Q: The target is a bacterial protein containing a PadR transcription regulator N-terminal domain. Its site mixes aromatic rings with acidic and basic side chains, so a binder has to cover greasy surface while accommodating charges of both signs.

The target sequence is MTYPTAAVLLAIRSGHRYGFDIMDATGLPDGTVYPILRRLERRGVLTGHWEEEAAARSEQRPQRRYYRLTPVGEEAMAEVEARFPALPRLFGTTPGTA

The starting minibinder, 92 residues long, is DVLIKNASKSLRKRLKKRFDNFYKKMQKEIKEVKKKVKRLGGSGKGKARQLKDLIKVLNKFKKLFENGKITERQFNSYADYIYTKIFQLLDQ

Predicted structure:
């Protein structure tokens, strides 16, 4: 488990659900985040679905692909928390909740 | 507008570095897809074409941003969609 992979997983667990939002939340570059999302989805750690076209059209932007953890991904979260015990605190606390 | 031009120039320089790095990665992936098509044939031909078309669309939105036709936020929204589609195609 690498730090960039753990950060992406924690961002998704924290409610960040699409590539750019995850990139912004983690501070990782697009050349890092999008390949990780591809790899995690290919391995069954994440599942994704396209936003409905009508929803994206109403906001005058392209469709987003939303990701969520699968049962395999939920099991991987135990390793993330064990390997990076301080990292969940950074994603579990938002300015609006503080 | 001189102030808008100067800010756009700085943003374009940062965007150019991001795009150049990503573009190099995508050209490498396109080469790998073309090798698979030569070896295996079939559905890989459509993949290589679709990847090239997606990169053309990304470059179109990059030019729109550089010409002041869209904001950086708008460009990032389109780039997110295009990057996502690219990596979905690379999965298959």
């Amino acid at each position: 488990m690498t730090y960039p992979t753990a950060a992406v997983l924690l961002a998704i667990r924290s409610g960040h659900r699409y590539g750019f939002d995850i990139m912004d939340a983690t501070g990782l570059p697009d050349g890092t985040v999008y390949p990780i999302l591809r790899r995690l989805e290919r391995r069954g750690v994440l599942t994704g679905h396209w936003e409905e076209e009508a929803a994206a059209r109403s906001e005058q932007r392209p469709q987003r692909r939303y990701y969520r953890l699968t049962p395999v991904g939920e099991e991987a979260m135990a390793e993330v928390e064990a390997r990076f015990p301080a990292l969940p605190r950074l994603f579990g606390t938002t300015p609006g909740t503080a | 507008d001189v102030l808008i031009k100067n800010a756009s120039k700085s943003l374009r320089k940062r965007l150019k570095k991001r795009f150049d790095n990503f573009y190099k990665k995508m050209q490498k992936e396109i080469k790998e897809v073309k090798k698979k098509v030569k070896r295996l044939g079939g559905s890989g031909k459509g993949k290589a074409r679709q990847l090239k078309d997606l990169i053309k669309v990304l470059n179109k939105f990059k030019k729109l941003f550089e010409n002041g036709k869209i904001t950086e936020r708008q460009f990032n929204s389109y780039a997110d969609y295009i990057y996502t589609k690219i990596f979905q195609l690379l999965d298959q």

What kind of evidence is there for comparing its variants?

A: Structures and outcomes alike are computed estimates that only experiments could confirm. Each variant is built from and compared with the template, meaning the best design so far.

Q: What happens with D80W, in the binder's third helix?

A: It ranks far worse. The template's aspartate lies against target F20 and Y34, hydrogen bonding to the backbone of the first and the side chain of the second. With tryptophan, the binder has no reliably predicted placement. A bulky ring probably cannot replace a small acceptor in this spot.

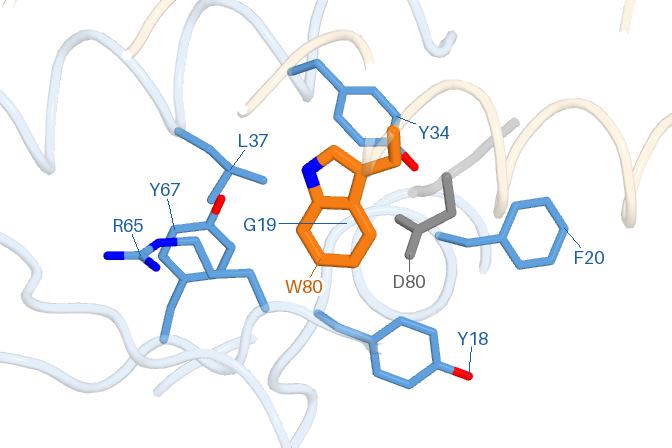
D80W is shown near target F20, Y34 and R65, with the old side chain gray, the new one orange and target residues blue. Here and below, any dashes link polar atoms that lie close in one sampled model; the discussion ignores those that don't recur across predictions.

Q: And K25D, in the first helix?

A: Predicted affinity rises, and K25D joins the template. The lysine hydrogen bonds to the backbone of target G31, whereas the aspartate only grazes target P29. Giving up a hydrogen bond is no obvious advantage, so the contacts leave the gain unexplained.

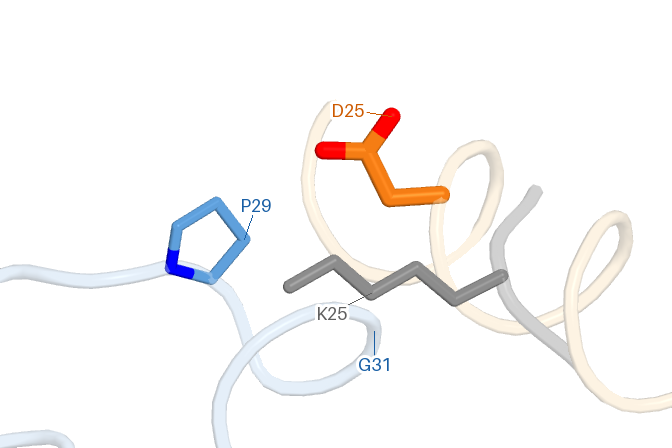
K25D is shown beside target P29 and G31.

Q: How do Y81S and T84W fare together in the third helix?

A: The pair is predicted to be severely damaging. In the template, Y81 rests on target W50 and P62, and T84 on target W50 and R65. The variant cannot be placed with confidence. Serine may leave a gap, or tryptophan may crowd the surface, but their effects cannot be separated.

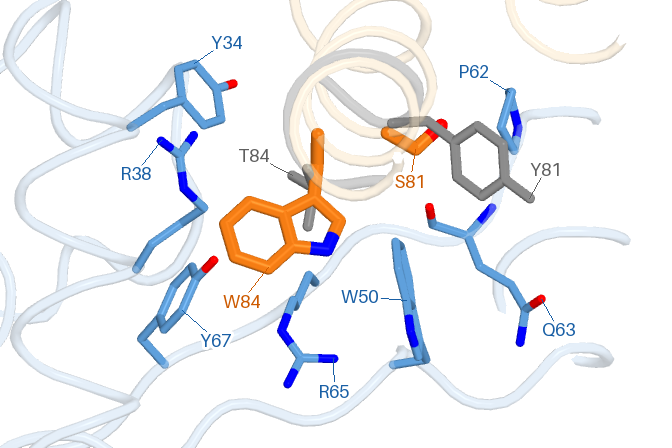
Y81S and T84W appear with target W50, P62 and R65.

Q: What about A79V, on the same helix?

A: It underperforms in silico. Alanine has no lasting contact with the target, while valine brushes target D30, and binder S77 comes to rest against target P62. These small additions do not account for the decline.

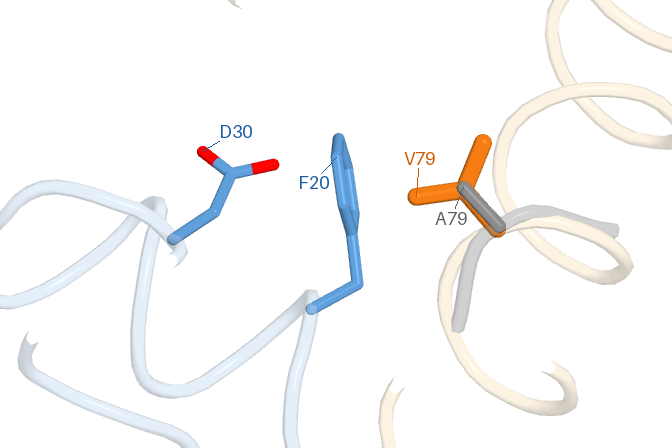
A79V is drawn with target F20 and D30.

Q: What comes of F22H with E29S, both in the first helix?

A: Predicted affinity falls steeply. Binder position 22 moves from target L28 and P29 to F20 and M23. Binder E29 lies against target G31 and P35, but serine only skims G31. Elsewhere, binder R73 gains a salt bridge to target E59, while binder D80 loses its hold on target F20. The cost may come from this wider rearrangement, and neither edit can be blamed alone.

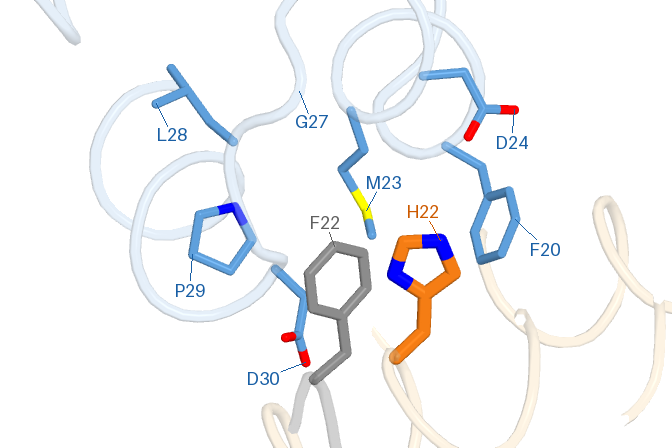
F22H appears among target F20, M23, L28 and P29.

Q: And F22Y with M26F, again in the first helix?

A: That variant ranks worse. Binder F22 covers target L28 and P29, whereas tyrosine only just reaches target D30. Binder M26 sits against target D30, G31 and Y34, and phenylalanine keeps no steady contact. Binder D25 also ends up near target D30. Lost packing and repulsion between these acids are both plausible causes.

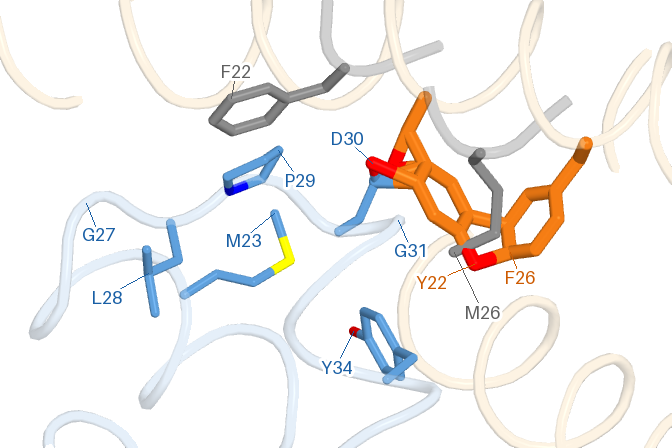
F22Y and M26F are shown with target L28, P29, D30, G31 and Y34.

Q: What does D80W do now that the template carries K25D?

A: It is again predicted to be very harmful. The aspartate's hydrogen bonds to target Y34 and the F20 backbone give way to a complex with no dependable arrangement. K25D apparently does nothing to make room for the large ring.

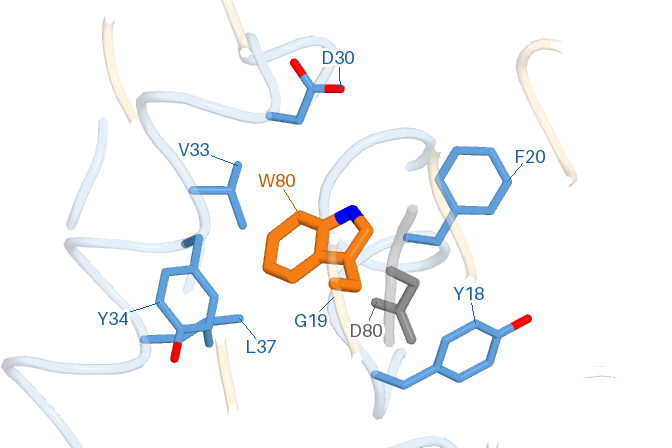
D80W is drawn among target Y18, F20, D30 and Y34.

Q: How about S43K, in the second helix, together with A79V?

A: This variant outperforms the template in silico by a wide margin, and both edits are carried forward alongside K25D. Position 43 has no steady target contact as serine or lysine, and the new valine lightly meets target D30 and Y34. Binder R73 gains a salt bridge to target E59, though near target R61 and R64, and binder D80 stops leaning on target F20.

Since A79V alone ranks worse on the same template, S43K seems to matter, by itself or in combination. An indirect effect on the binder's fold is possible, but the contacts do not establish one.

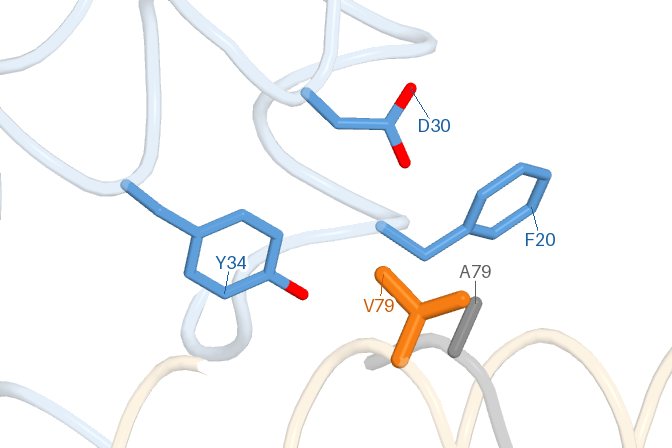
A79V appears beside target F20, D30 and Y34.

Q: What does the charge reversal R73E do in the third helix?

A: Predicted affinity falls sharply. Arginine pairs with target E59, while glutamate faces that acid with a like charge and pairs with target R64 instead. Binder Q74 also loses its hydrogen bond to the target E59 backbone and its contact with R61. The new salt bridge apparently cannot make up for loosening this patch.

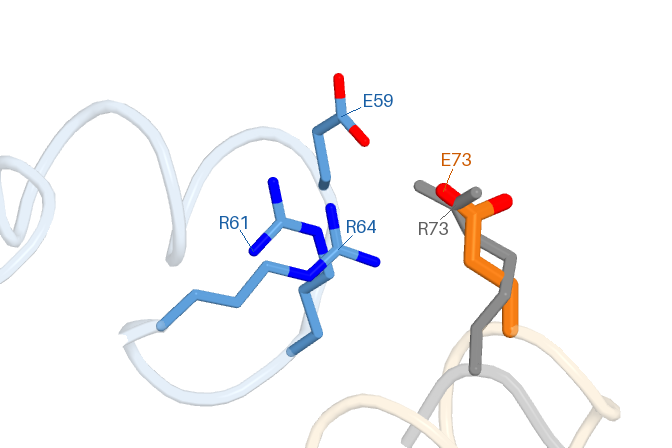
R73E is shown with target E59, R61 and R64.

Q: And Y83F, further along that helix?

A: It ranks far worse. Tyrosine lies against target D30 and Y34, but phenylalanine keeps only Y34. Binder Q74 also loses its hydrogen bonds to the backbone of target E59 and Q60. Only a hydroxyl is removed, which suggests that the polar tip suits the neighboring acid and helps seat the helix.

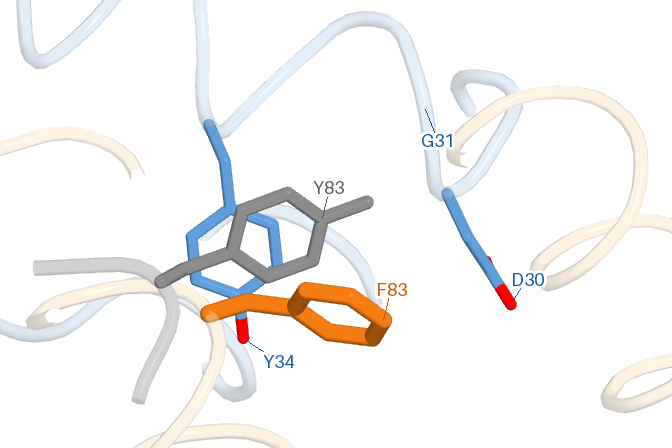
Y83F is drawn beside target D30, G31 and Y34.

Q: What follows from V79L with Y81F, both in the third helix?

A: Together they are predicted to be highly damaging. Leucine keeps valine's glancing contacts with target D30 and Y34 and adds one with F20. Phenylalanine covers target W50 and P62, as tyrosine does. Such similar contacts neither explain the loss nor show which edit is responsible.

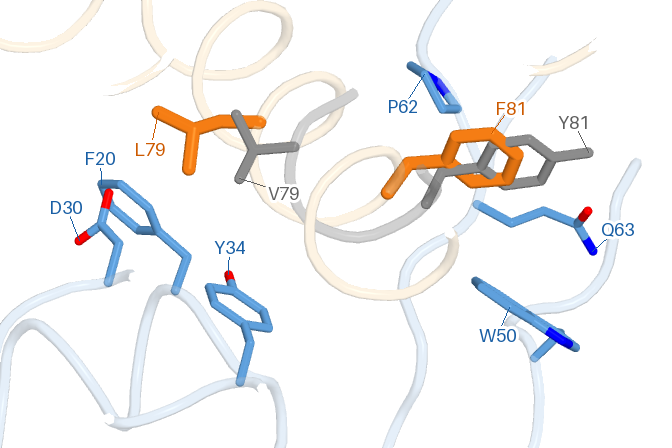
V79L and Y81F appear with target F20, D30, Y34, W50 and P62.

Q: What about R18N in the first helix with Q88M in the third?

A: The variant underperforms badly in silico. Binder R18 lies against target F20 and forms a salt bridge with D30, while asparagine merely skims target P29 and D30. Methionine settles against target R38, W50 and R65, where glutamine only brushes the last two. The binder also shifts on the target. Losing the arginine may outweigh the added packing, though this pair isolates neither edit.

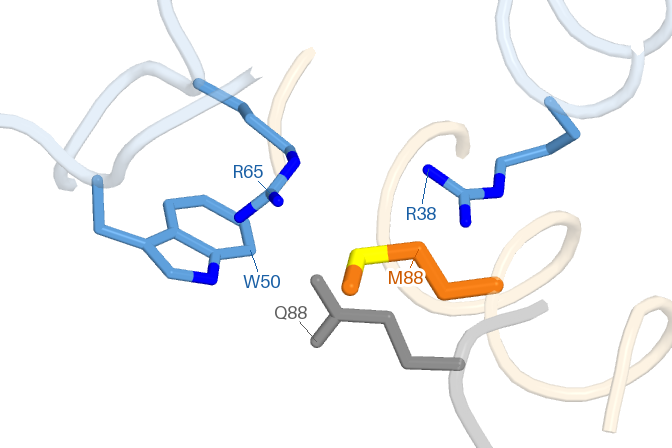
Q88M is shown near target R38, W50 and R65.

Q: How does R18P do on its own?

A: It ranks far worse. Proline keeps neither the contact with target F20 nor the salt bridge to D30, and the binder sits differently. Because proline lacks the backbone hydrogen that a helix uses for bonding, it may disturb the first helix too.

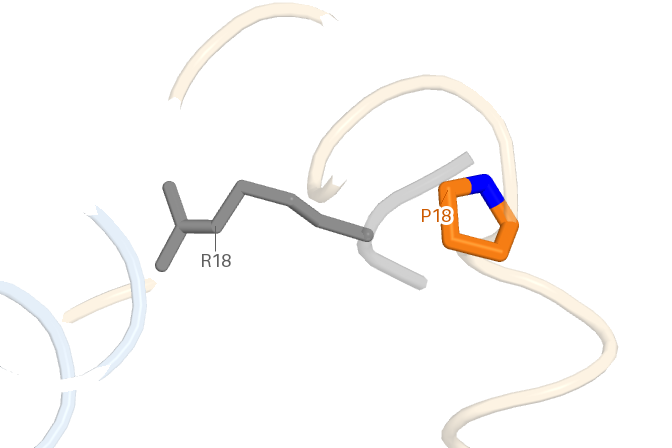
R18P is shown with no target residue close enough to draw.

Q: And R18M?

A: Predicted affinity falls a long way. Methionine rests on target M23 in place of F20 and D30, and binder Q74 loses its hydrogen bond to the target E59 backbone. Methionine is long and suits helices, so the likelier deficit is the missing positive charge, which asparagine and proline also lack.

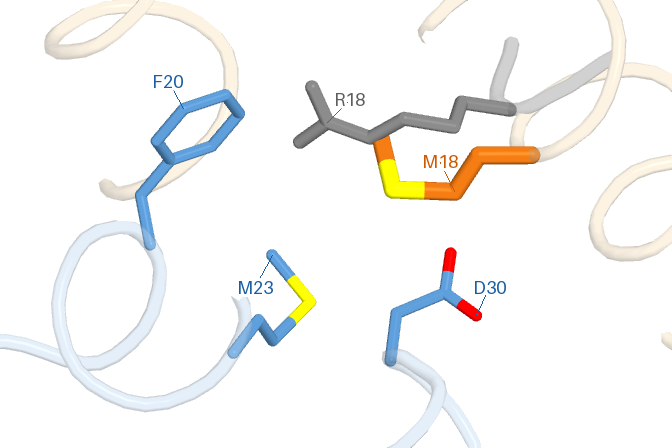
R18M appears with target F20, M23 and D30.

Q: What happens when Y81R and Q88F are combined in the third helix?

A: The combination is predicted to be very harmful. Arginine keeps tyrosine's contact with target W50 but loses P62. Phenylalanine lies against target R38 and R65, replacing glutamine's light touch on W50 and R65. Binder K85 also leaves target W50. Poorer coverage around W50 and P62 may be the cause, with either edit contributing.

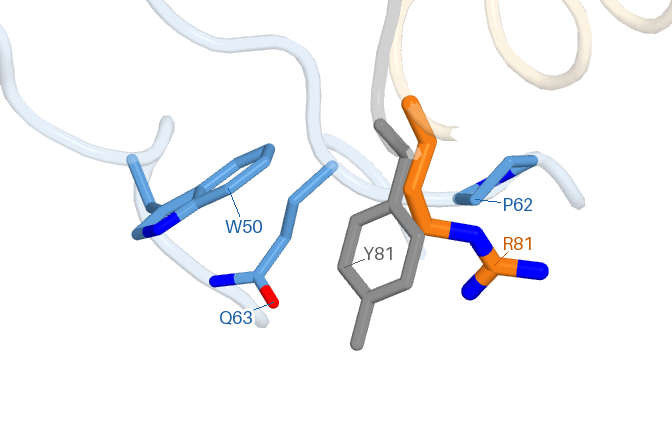
Y81R is drawn beside target W50, P62 and Q63.

Q: How does R73V compare with the template?

A: It ranks far worse. Valine hardly reaches target E59, R61 or R64. It removes the like-charge crowding with those two arginines, but also the salt bridge to E59. Taken with R73E, this suggests that a long, basic side chain suits the position.

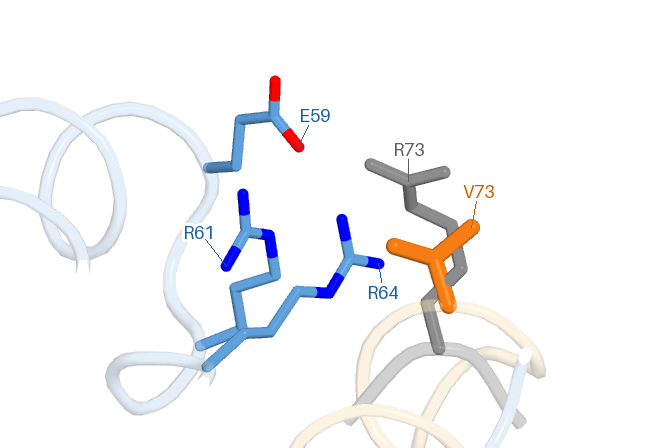
R73V appears near target E59, R61 and R64.

Q: What about K85Y, in the third helix?

A: It is predicted to be tolerated, ranking about the same, and the template keeps its lysine. Both side chains rest on target W50. New contacts appear elsewhere, including a hydrogen bond from binder Q88 to target E41. Binder R73 loses both its salt bridge and its like-charge neighbors, so that bridge alone probably does not explain the preference for arginine at 73.

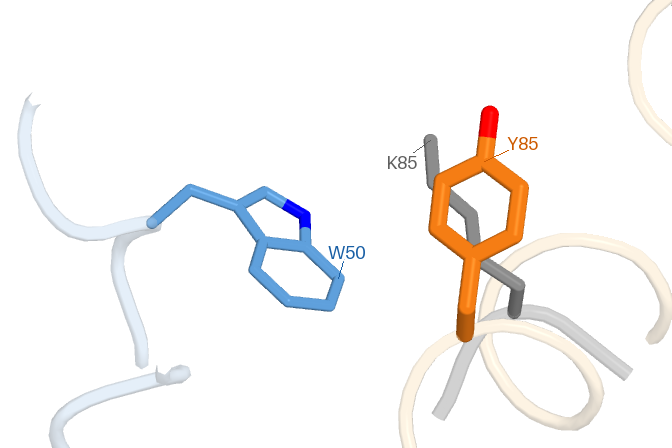
K85Y is shown against target W50.

Q: And Q88I, a turn further along?

A: Predicted affinity falls. Isoleucine leans on target R38, whereas glutamine grazes target W50 and R65. Along the helix, binder Q74 and D80 lose contact with target R61 and Y18 respectively, and binder S77 loses its hydrogen bond to target R64. The branched side chain may gain local packing at the expense of the helix's overall fit.

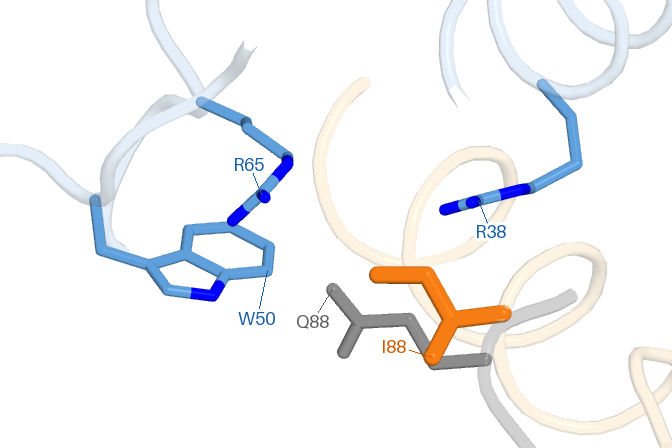
Q88I is drawn with target R38, W50 and R65.

Q: What does Y83Q do?

A: It underperforms heavily in silico. Glutamine still meets target D30 and Y34 and even adds a hydrogen bond to D30, but binder Q74, S77 and D80 lose the same contacts as with Q88I. Alongside Y83F, this suggests that the position needs both an aromatic ring and a polar tip.

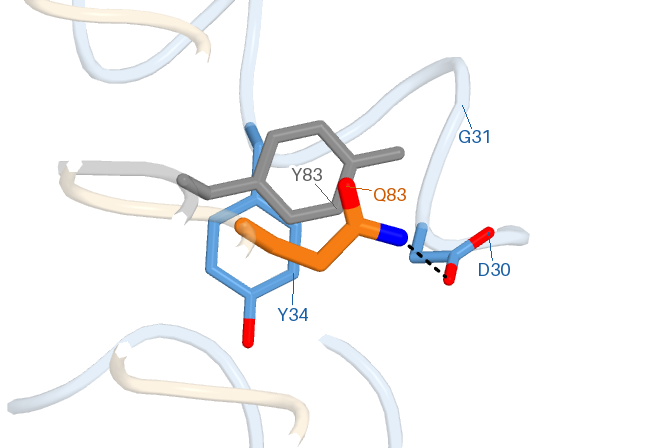
Y83Q appears beside target D30, G31 and Y34.

Q: Which design ranks best overall?

A: The one carrying K25D, S43K and A79V. It ranks far better than the start, and its interface is predicted with confidence.

Its sequence is DVLIKNASKSLRKRLKKRFDNFYKDMQKEIKEVKKKVKRLGGKGKGKARQLKDLIKVLNKFKKLFENGKITERQFNSYVDYIYTKIFQLLDQ

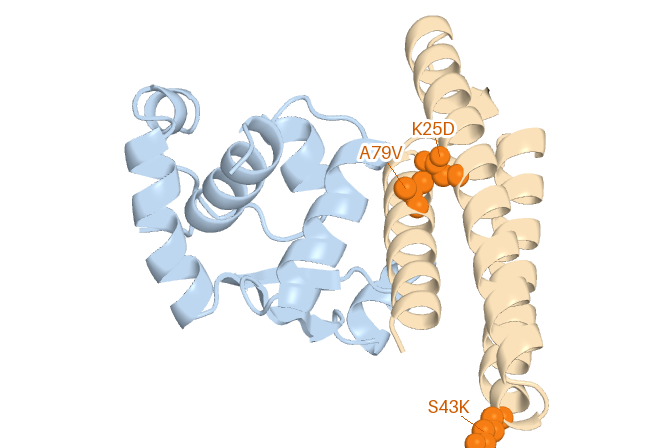
The whole complex has the target in pale blue and the binder in pale orange, with K25D, S43K and A79V as orange spheres.

Q: So what does this target want from a binder?

A: The predictions favor a long third helix with an aromatic middle and charged ends. Binder Y78 and Y81 cover target P62, binder Y81, T84 and K85 surround target W50, and binder F87 lies on target Y34, P35 and R38. At one end, binder R73, Q74 and S77 engage the target stretch from E59 to R64. At the other, binder D91 pairs with target R38 and R42. Several of these positions are never varied, so their roles rest on the modelled structure alone.

The clearest preferences are for aspartate at binder position 80, hydrogen bonding to target Y34 and nearby backbone, tyrosine at 83, and arginines at 18 and 73, facing target D30 and E59 respectively. Position 85 accepts lysine or tyrosine. The predictions also favor aspartate at 25 and lysine at 43 paired with valine at 79, although these make little or no contact.

They disfavor tryptophan at 80, replacing either arginine, stripping the ring or the hydroxyl from 83, and isoleucine at 88. Every paired edit involving binder F22 or Y81 also ranks worse, so both are safer kept, and added local packing is best avoided when it costs contacts along the rest of the helix.